User: What surface does this nanobody cover on its target, General stress protein 26 from Paracoccaceae?

Target: MADTKLAQTDPKAALWKQLGKLRAGMLGVEGSGQHMQPMSHHCDEAAAKLWFLTKRSTDLFRAIGPSSTAHFCIIAHDEDFHACLSGHIAEETDRAKLDEMWNPVVAAWFEGKDDPDLVMVSVKLRSAAIWASTSSTARFAYEIAKANVTDSDPEVGVHNVVTFA

Starting nanobody: QLQLVESGGGLVQAGGSLRLSCTASGSSKLMGWFRQGPGKEREFVASIVTKRGTTYYADSVKGRFTISRDNAKNTLYLQMNSLKSEDTAVYYCAALTGYSISFYRTHWGKGTRVTVSS

Backbone model:
Amino acid sequence: MADTKLAQTDPKAALWKQLGKLRAGMLGVEGSGQHMQPMSHHCDEAAAKLWFLTKRSTDLFRAIGPSSTAHFCIIAHDEDFHACLSGHIAEETDRAKLDEMWNPVVAAWFEGKDDPDLVMVSVKLRSAAIWASTSSTARFAYEIAKANVTDSDPEVGVHNVVTFA
Amino acid sequence: QLQLVESGGGLVQAGGSLRLSCTASGSSKLMGWFRQGPGKEREFVASIVTKRGTTYYADSVKGRFTISRDNAKNTLYLQMNSLKSEDTAVYYCAALTGYSISFYRTHWGKGTRVTVSS
Repeated sequence: MADTKLAQTDPKAALWKQLGKLRAGMLGVEGSGQHMQPMSHHCDEAAAKLWFLTKRSTDLFRAIGPSSTAHFCIIAHDEDFHACLSGHIAEETDRAKLDEMWNPVVAAWFEGKDDPDLVMVSVKLRSAAIWASTSSTARFAYEIAKANVTDSDPEVGVHNVVTFA
Repeated sequence: QLQLVESGGGLVQAGGSLRLSCTASGSSKLMGWFRQGPGKEREFVASIVTKRGTTYYADSVKGRFTISRDNAKNTLYLQMNSLKSEDTAVYYCAALTGYSISFYRTHWGKGTRVTVSS
């Protein structure tokens, strides 16, 4: 369930909260001509980055150039929070970060940390568009009734664009 | 739908041994054991990468537990030796299937109870 009030008052906090609940989203490289694909993100709120592990042999990695932009889209399980994140995508060689991300699940897909096909990439976030709505039937009914009395649109969701430093 | 059926749980005295089994209805990339003690969250115990056979253990069980797999029977084992009262838990078999690191599912068995009496 989306926290509509948090999305109104602190949209970045709402975004990071939802990213932390989700295992994956759809990642695409702008201008590549490729469809977006599912990618498991690892959040780094302090750096305003999302981190990914993939294979060097993929079309996704081959599409990454020195100035590439990527988009990352998420939908909450309850369909009450949507976001499209955008930023700079680049290969990373930070061994300490790889050690942090390494676990038995990761190990199932690679020949160890020194696998030549193992690639770590990051998306340094520039902006995100956020759509959040209430999933409460009671809240929805209340907002419809209030809008009819006040001759106004119901308050059933929010849309924000946030920027990152 | 991948099915996982655990067996081998029971009551055992501290210092004793027990062997858990988990039969899978199909192949997977990773299999492992988790456990959940009373009032606690489910915690990792051990895992084995199906193809390479690489094993991982939680620090609390290293040297006492051995994970293994019979590829022909699609069966995962956990040999538990030198059992302690803190090993009392419901033990869950888990298996990971999927296309990639970014697109996979974790499947869980229903669990088998292990009780270690002092």

Expert: It covers a mostly hydrophobic helix from P104 to W109, the loop residues F110 and E111 beyond it, a stretch from P38 to S40, and R23 in another loop. Numbering runs sequentially along each chain, without an antibody scheme. All structures and outcomes here are computed predictions, not measurements.

The nanobody's CDR1 sets K29 against target W109 and L30 against V105. Around CDR2, V49 and Y56 meet the helix while R52 reaches target E111. CDR3 spans the target's helix, P38 to S40, and R23.

User: What does Y99→Q + S100→D do in the nanobody's CDR3?

Expert: It is predicted to be harmless but brings no gain, so the starting design remains the baseline. Both positions only graze target W109, before and after. That loose contact may be why losing a ring and adding a charge matter so little.

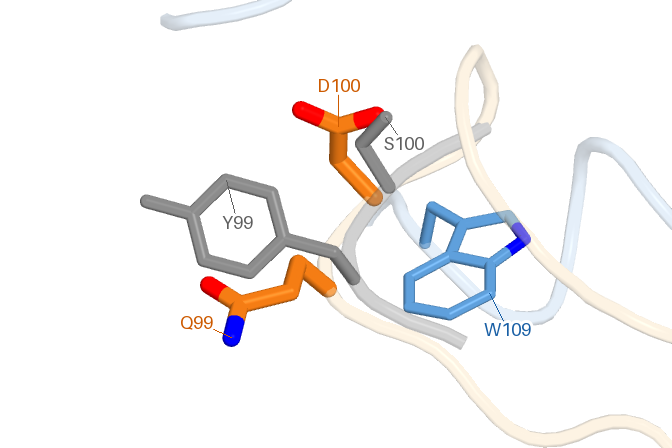
Y99→Q + S100→D beside target W109, with old side chains gray, new ones orange and target residues blue. Throughout, dashed lines are the polar contacts of just the one model drawn; a bond that most other predictions lack is treated as absent in the text.

User: What about R52→K + S100→H + I101→G?

Expert: This variant is predicted to bind more weakly and is dropped. In the baseline, nanobody R52 forms a salt bridge with target E111 and hydrogen bonds to the backbone of A107 and F110. Nanobody I101 rests against target L53, V106 and W109. Lysine keeps the charge but lacks arginine's broad hydrogen-bonding group, and glycine removes a hydrophobic side chain. Either could hurt, but the variant has no reliable pose to inspect.

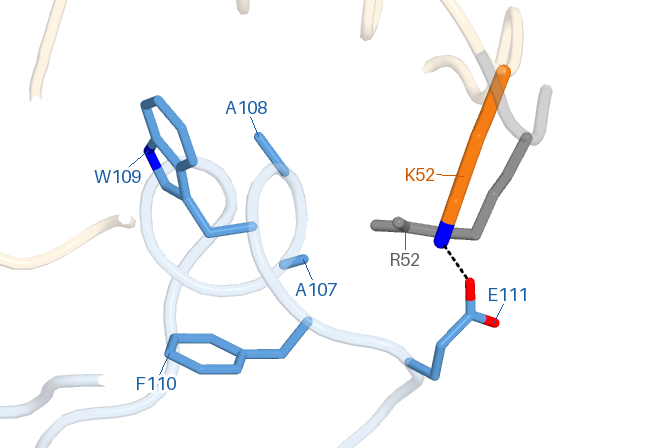
R52→K with the target segment from A107 to E111.

User: And K29→Y + I101→A?

Expert: The pair is predicted to be harmful, so the baseline stays. Nanobody K29 and I101 both lie against target W109. Tyrosine puts a bulky ring in place of a flexible chain, while alanine shortens the hydrophobic reach of position 101. The modelled placement is too uncertain to show which change matters.

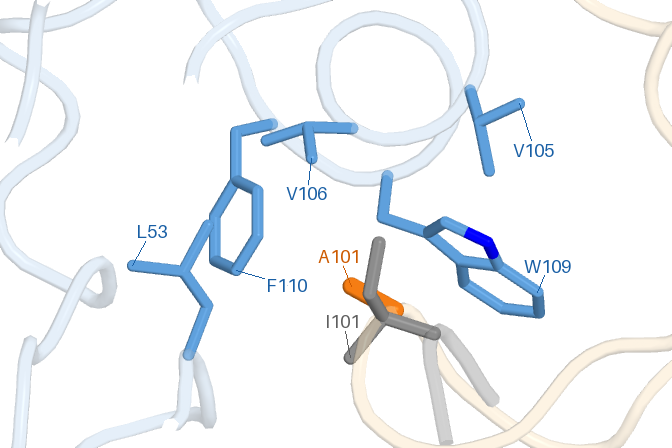
I101→A among target L53, V105, V106, W109 and F110.

User: How does L30→S + S100→V fare?

Expert: It is predicted to bind more weakly and is set aside. No dependable pose emerges, but baseline L30 covers target V105, and a small polar serine seems a poor partner for that valine. The mutation at nanobody position 100, on the fringe of target W109, may also contribute.

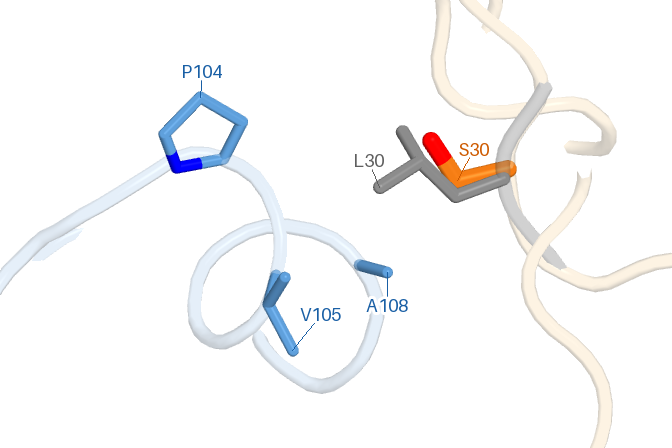
L30→S near target P104, V105 and A108.

User: What happens with K51→S + S102→A?

Expert: This variant is predicted to bind more tightly and becomes the baseline. Nanobody S102 touches target M39 and S40 and hydrogen bonds to the S40 backbone. Alanine gives up that bond, keeps both neighbours and adds target P38. The bond from nanobody I101's backbone to S40 also disappears.

A small nonpolar group may suit this patch well enough to outweigh the lost bonds. However, K51→S could share the credit, even though neither residue at that CDR2 position holds a lasting contact.

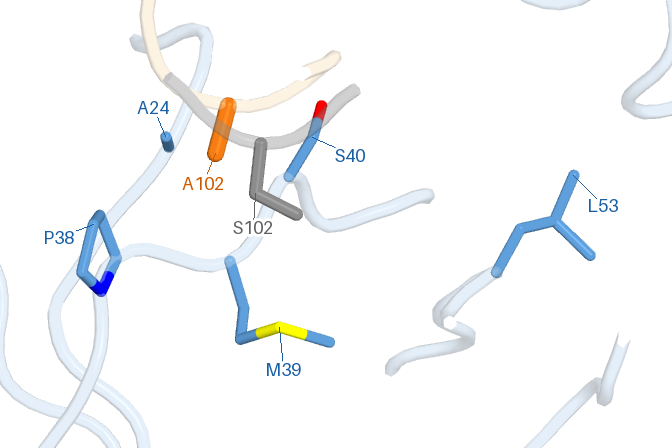
S102→A with target A24, P38, M39, S40 and L53.

User: What does S47→K + R52→V + G98→F do?

Expert: It is predicted to be harmful and is not kept. Some packing grows: nanobody K47 meets target P104, F98 lies across V105, A108 and W109, and I101 reaches F110. But V52 loses all of arginine's contacts, and nanobody K29, L96 and I101 part from target W109, V105 and V106 respectively. The new bulk apparently fails to repay those losses.

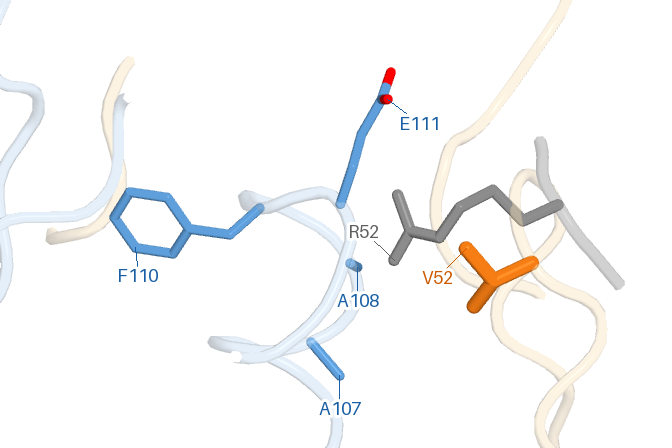
R52→V beside target A107, A108, F110 and E111.

User: And Y56→N + G98→L?

Expert: This one is predicted to bind far more weakly, leaving the baseline unchanged. Nanobody Y56 lies against target P104 and A107, a nonpolar surface that the smaller, polar asparagine would probably cover poorly. Leucine may also crowd or stiffen CDR3 where glycine skims target W109. Both ideas are inferences, since the variant cannot be placed reliably.

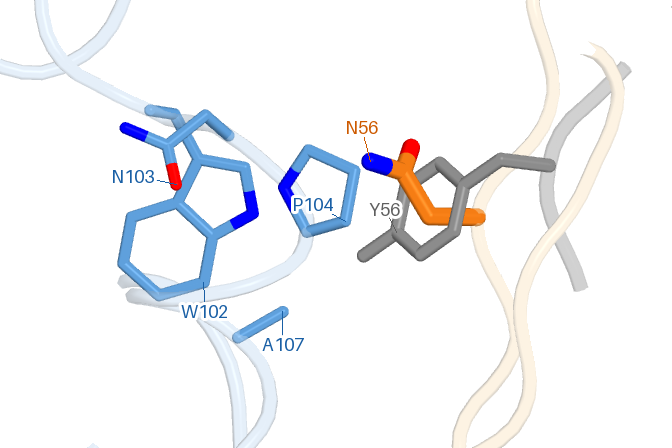
Y56→N with target W102, N103, P104 and A107.

User: What about K29→Y + Y104→E?

Expert: It is predicted to be very harmful and is discarded. Nanobody Y104 leans on target R23 and V105, and its backbone hydrogen bonds to R23. Glutamate might look like a natural partner for arginine, but it sacrifices the ring's packing surface. With no trustworthy pose, and K29's contact with target W109 also at stake, the blame cannot be divided.

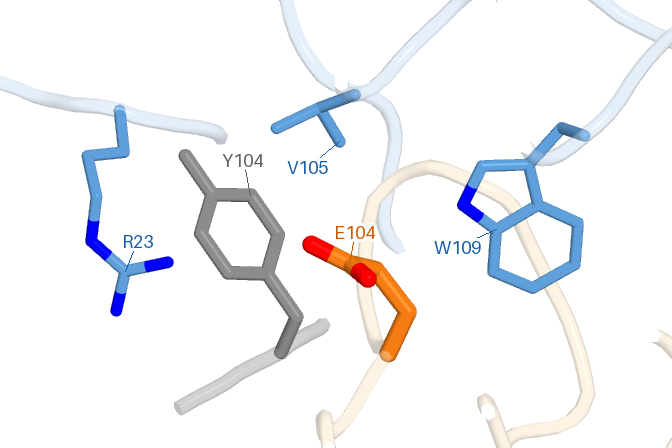
Y104→E near target R23, V105 and W109.

User: How does F103→V + R105→K compare?

Expert: It is predicted to be helpful, and both mutations join the baseline. Nanobody F103 touches target P38 in the starting design but no longer does so consistently after K51→S + S102→A. V103 restores that contact, perhaps because a compact side chain fits more easily against the strand. Neither residue at position 105 engages the target steadily, though that mutation's effect is not isolated.

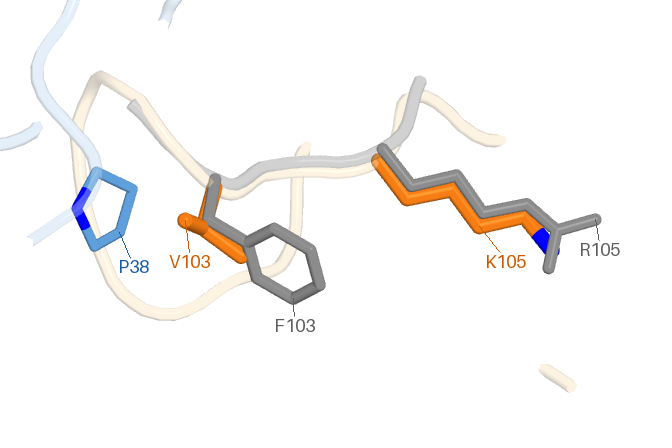
F103→V + R105→K with target P38.

User: What comes of R52→T + Y56→R + S100→T?

Expert: The variant is predicted to bind far more weakly, so the baseline holds. T52 merely brushes target E111, without the salt bridge or backbone bonds, and R56 keeps target P104 but loses A107. T100 stays peripheral. Elsewhere, nanobody L30 gains target P104 while I101 loses S40. Weakening positions 52 and 56 together plausibly explains the large drop.

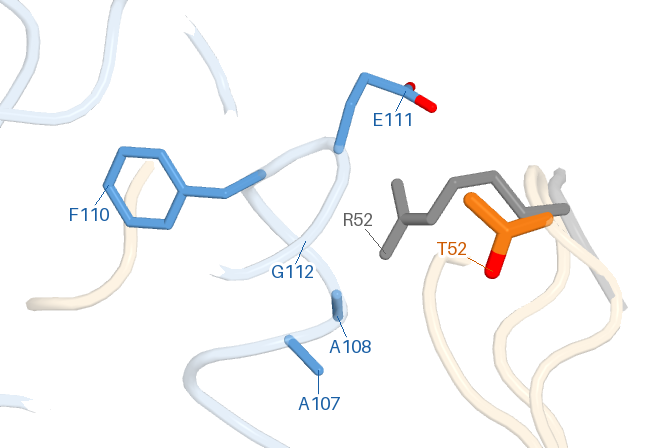
R52→T beside target A107, A108, F110, E111 and G112.

User: And R52→N + Y99→L + V103→F?

Expert: That combination is predicted to be harmful and is left behind. N52 hydrogen bonds to target E111, but this shorter, neutral residue makes neither the salt bridge nor the backbone bonds. Returning to F103 loses target P38, while L99 only skims W109, as tyrosine does. The losses at 52 and 103 are the likelier causes.

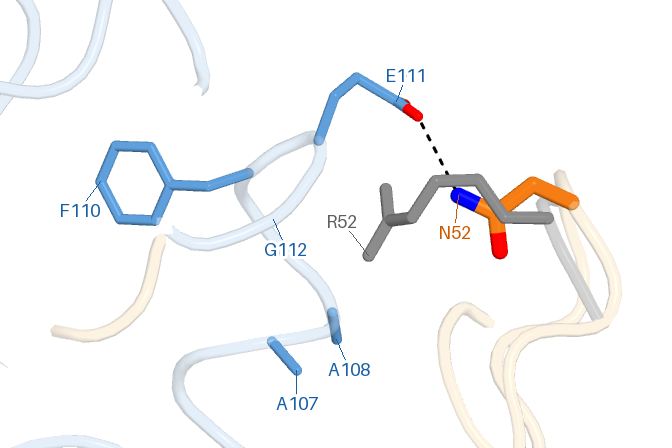
R52→N beside target A107, A108, F110, E111 and G112.

User: What does S47→I + Y56→I do?

Expert: It is predicted to bind more weakly and is not carried forward. Both isoleucines contact target P104, but position 56 loses A107 and nanobody L30 loses V105. Hydrophobicity alone seems insufficient here, and tyrosine's long, flat shape may bridge the helix better.

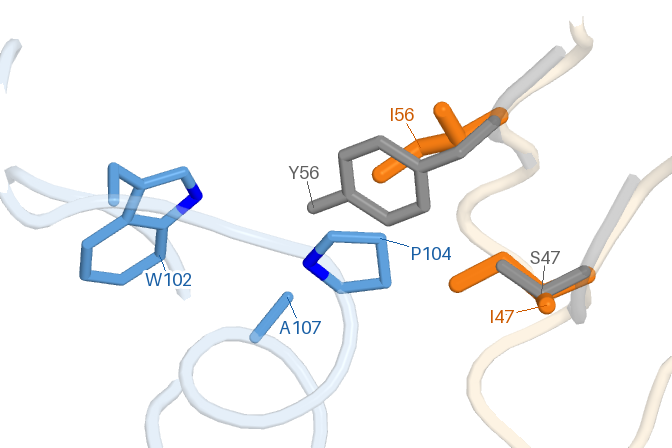
S47→I + Y56→I with target W102, P104 and A107.

User: How about S47→T + T54→V + I101→P?

Expert: This variant is predicted to bind more tightly and becomes the baseline. T47 grazes target P104 just as serine does, and position 54 has no stable contact either way. Proline at 101 keeps target W109 but gives up S40, while nanobody L30 gains P104. These contacts do not clearly explain the gain. Proline may steady CDR3 in a way that glycine and alanine cannot, but the three mutations are never separated.

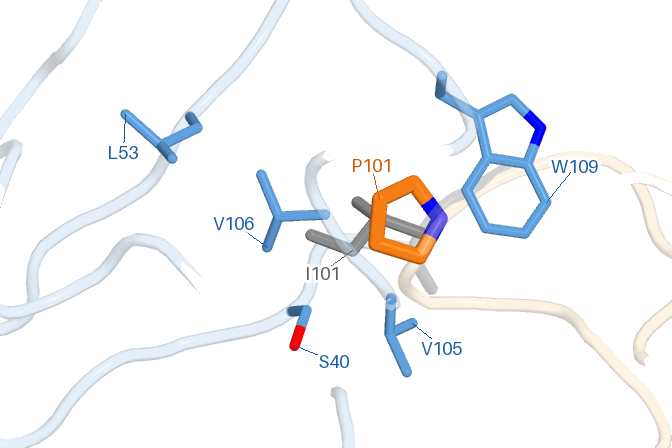
I101→P among target S40, L53, V105, V106 and W109.

User: And L96→I + Y99→E?

Expert: The pair is predicted to be harmful, so the baseline stands. Nanobody L96 touches both target V105 and W109, whereas isoleucine, which branches closer to the backbone, keeps only W109. In this baseline Y99 hydrogen bonds to W109 through its backbone, and E99 does too. The lost V105 contact is a plausible cause, though the added charge may matter.

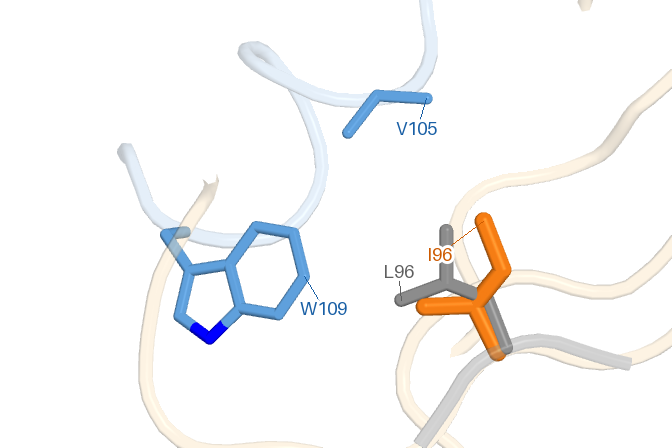
L96→I with target V105 and W109.

User: What about L30→Y + Y56→R + L96→S?

Expert: It is predicted to be very harmful and is rejected. In the baseline, L30 covers target P104 and V105, L96 covers V105 and W109, and Y56 rests on P104 and A107 while hydrogen bonding to W102. Adding bulk, charge and polarity along this hydrophobic helix probably spoils the fit, although no credible pose shows the new contacts.

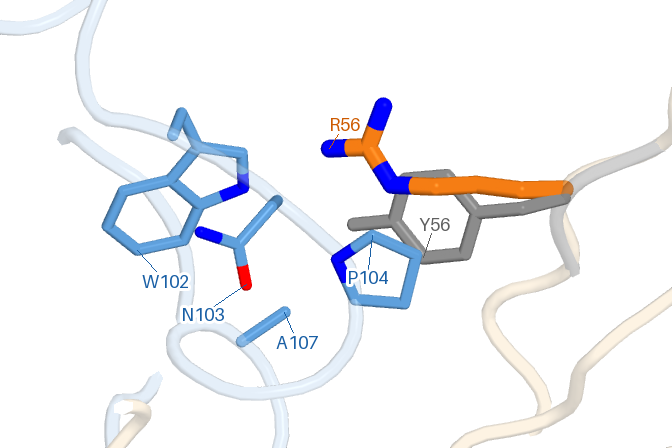
Y56→R, laid onto the baseline's pose, with target W102, N103, P104 and A107.

User: Which design is best overall?

Expert: The one carrying S47→T + K51→S + T54→V + I101→P + S102→A + F103→V + R105→K. It is predicted to bind far more tightly than the start, with moderate confidence in its modelled interface.

Final nanobody: QLQLVESGGGLVQAGGSLRLSCTASGSSKLMGWFRQGPGKEREFVATIVTSRGVTYYADSVKGRFTISRDNAKNTLYLQMNSLKSEDTAVYYCAALTGYSPAVYKTHWGKGTRVTVSS

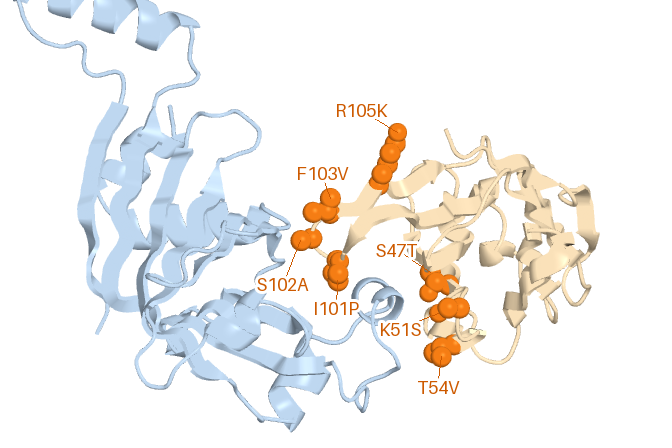
The whole final complex, with the target pale blue, the nanobody pale orange and side chains that differ from the start as orange spheres.

User: What does this target want from a binder?

Expert: The predictions favor hydrophobic cover of the target helix, with leucines at nanobody positions 30 and 96, tyrosine at 56, and K29 and P101 against target W109. They favor arginine at 52 to reach both target E111 and the nearby backbone, compact nonpolar residues at 102 and 103 against target P38, and tyrosine at 104 against R23 and V105.

Because the mutations come in groups, each preference is an inference. The predictions argue against replacing R52 or the rings at 56 and 104, shrinking 101 to glycine or alanine, making 30 or 96 polar, and adding bulk at the expense of existing helix contacts.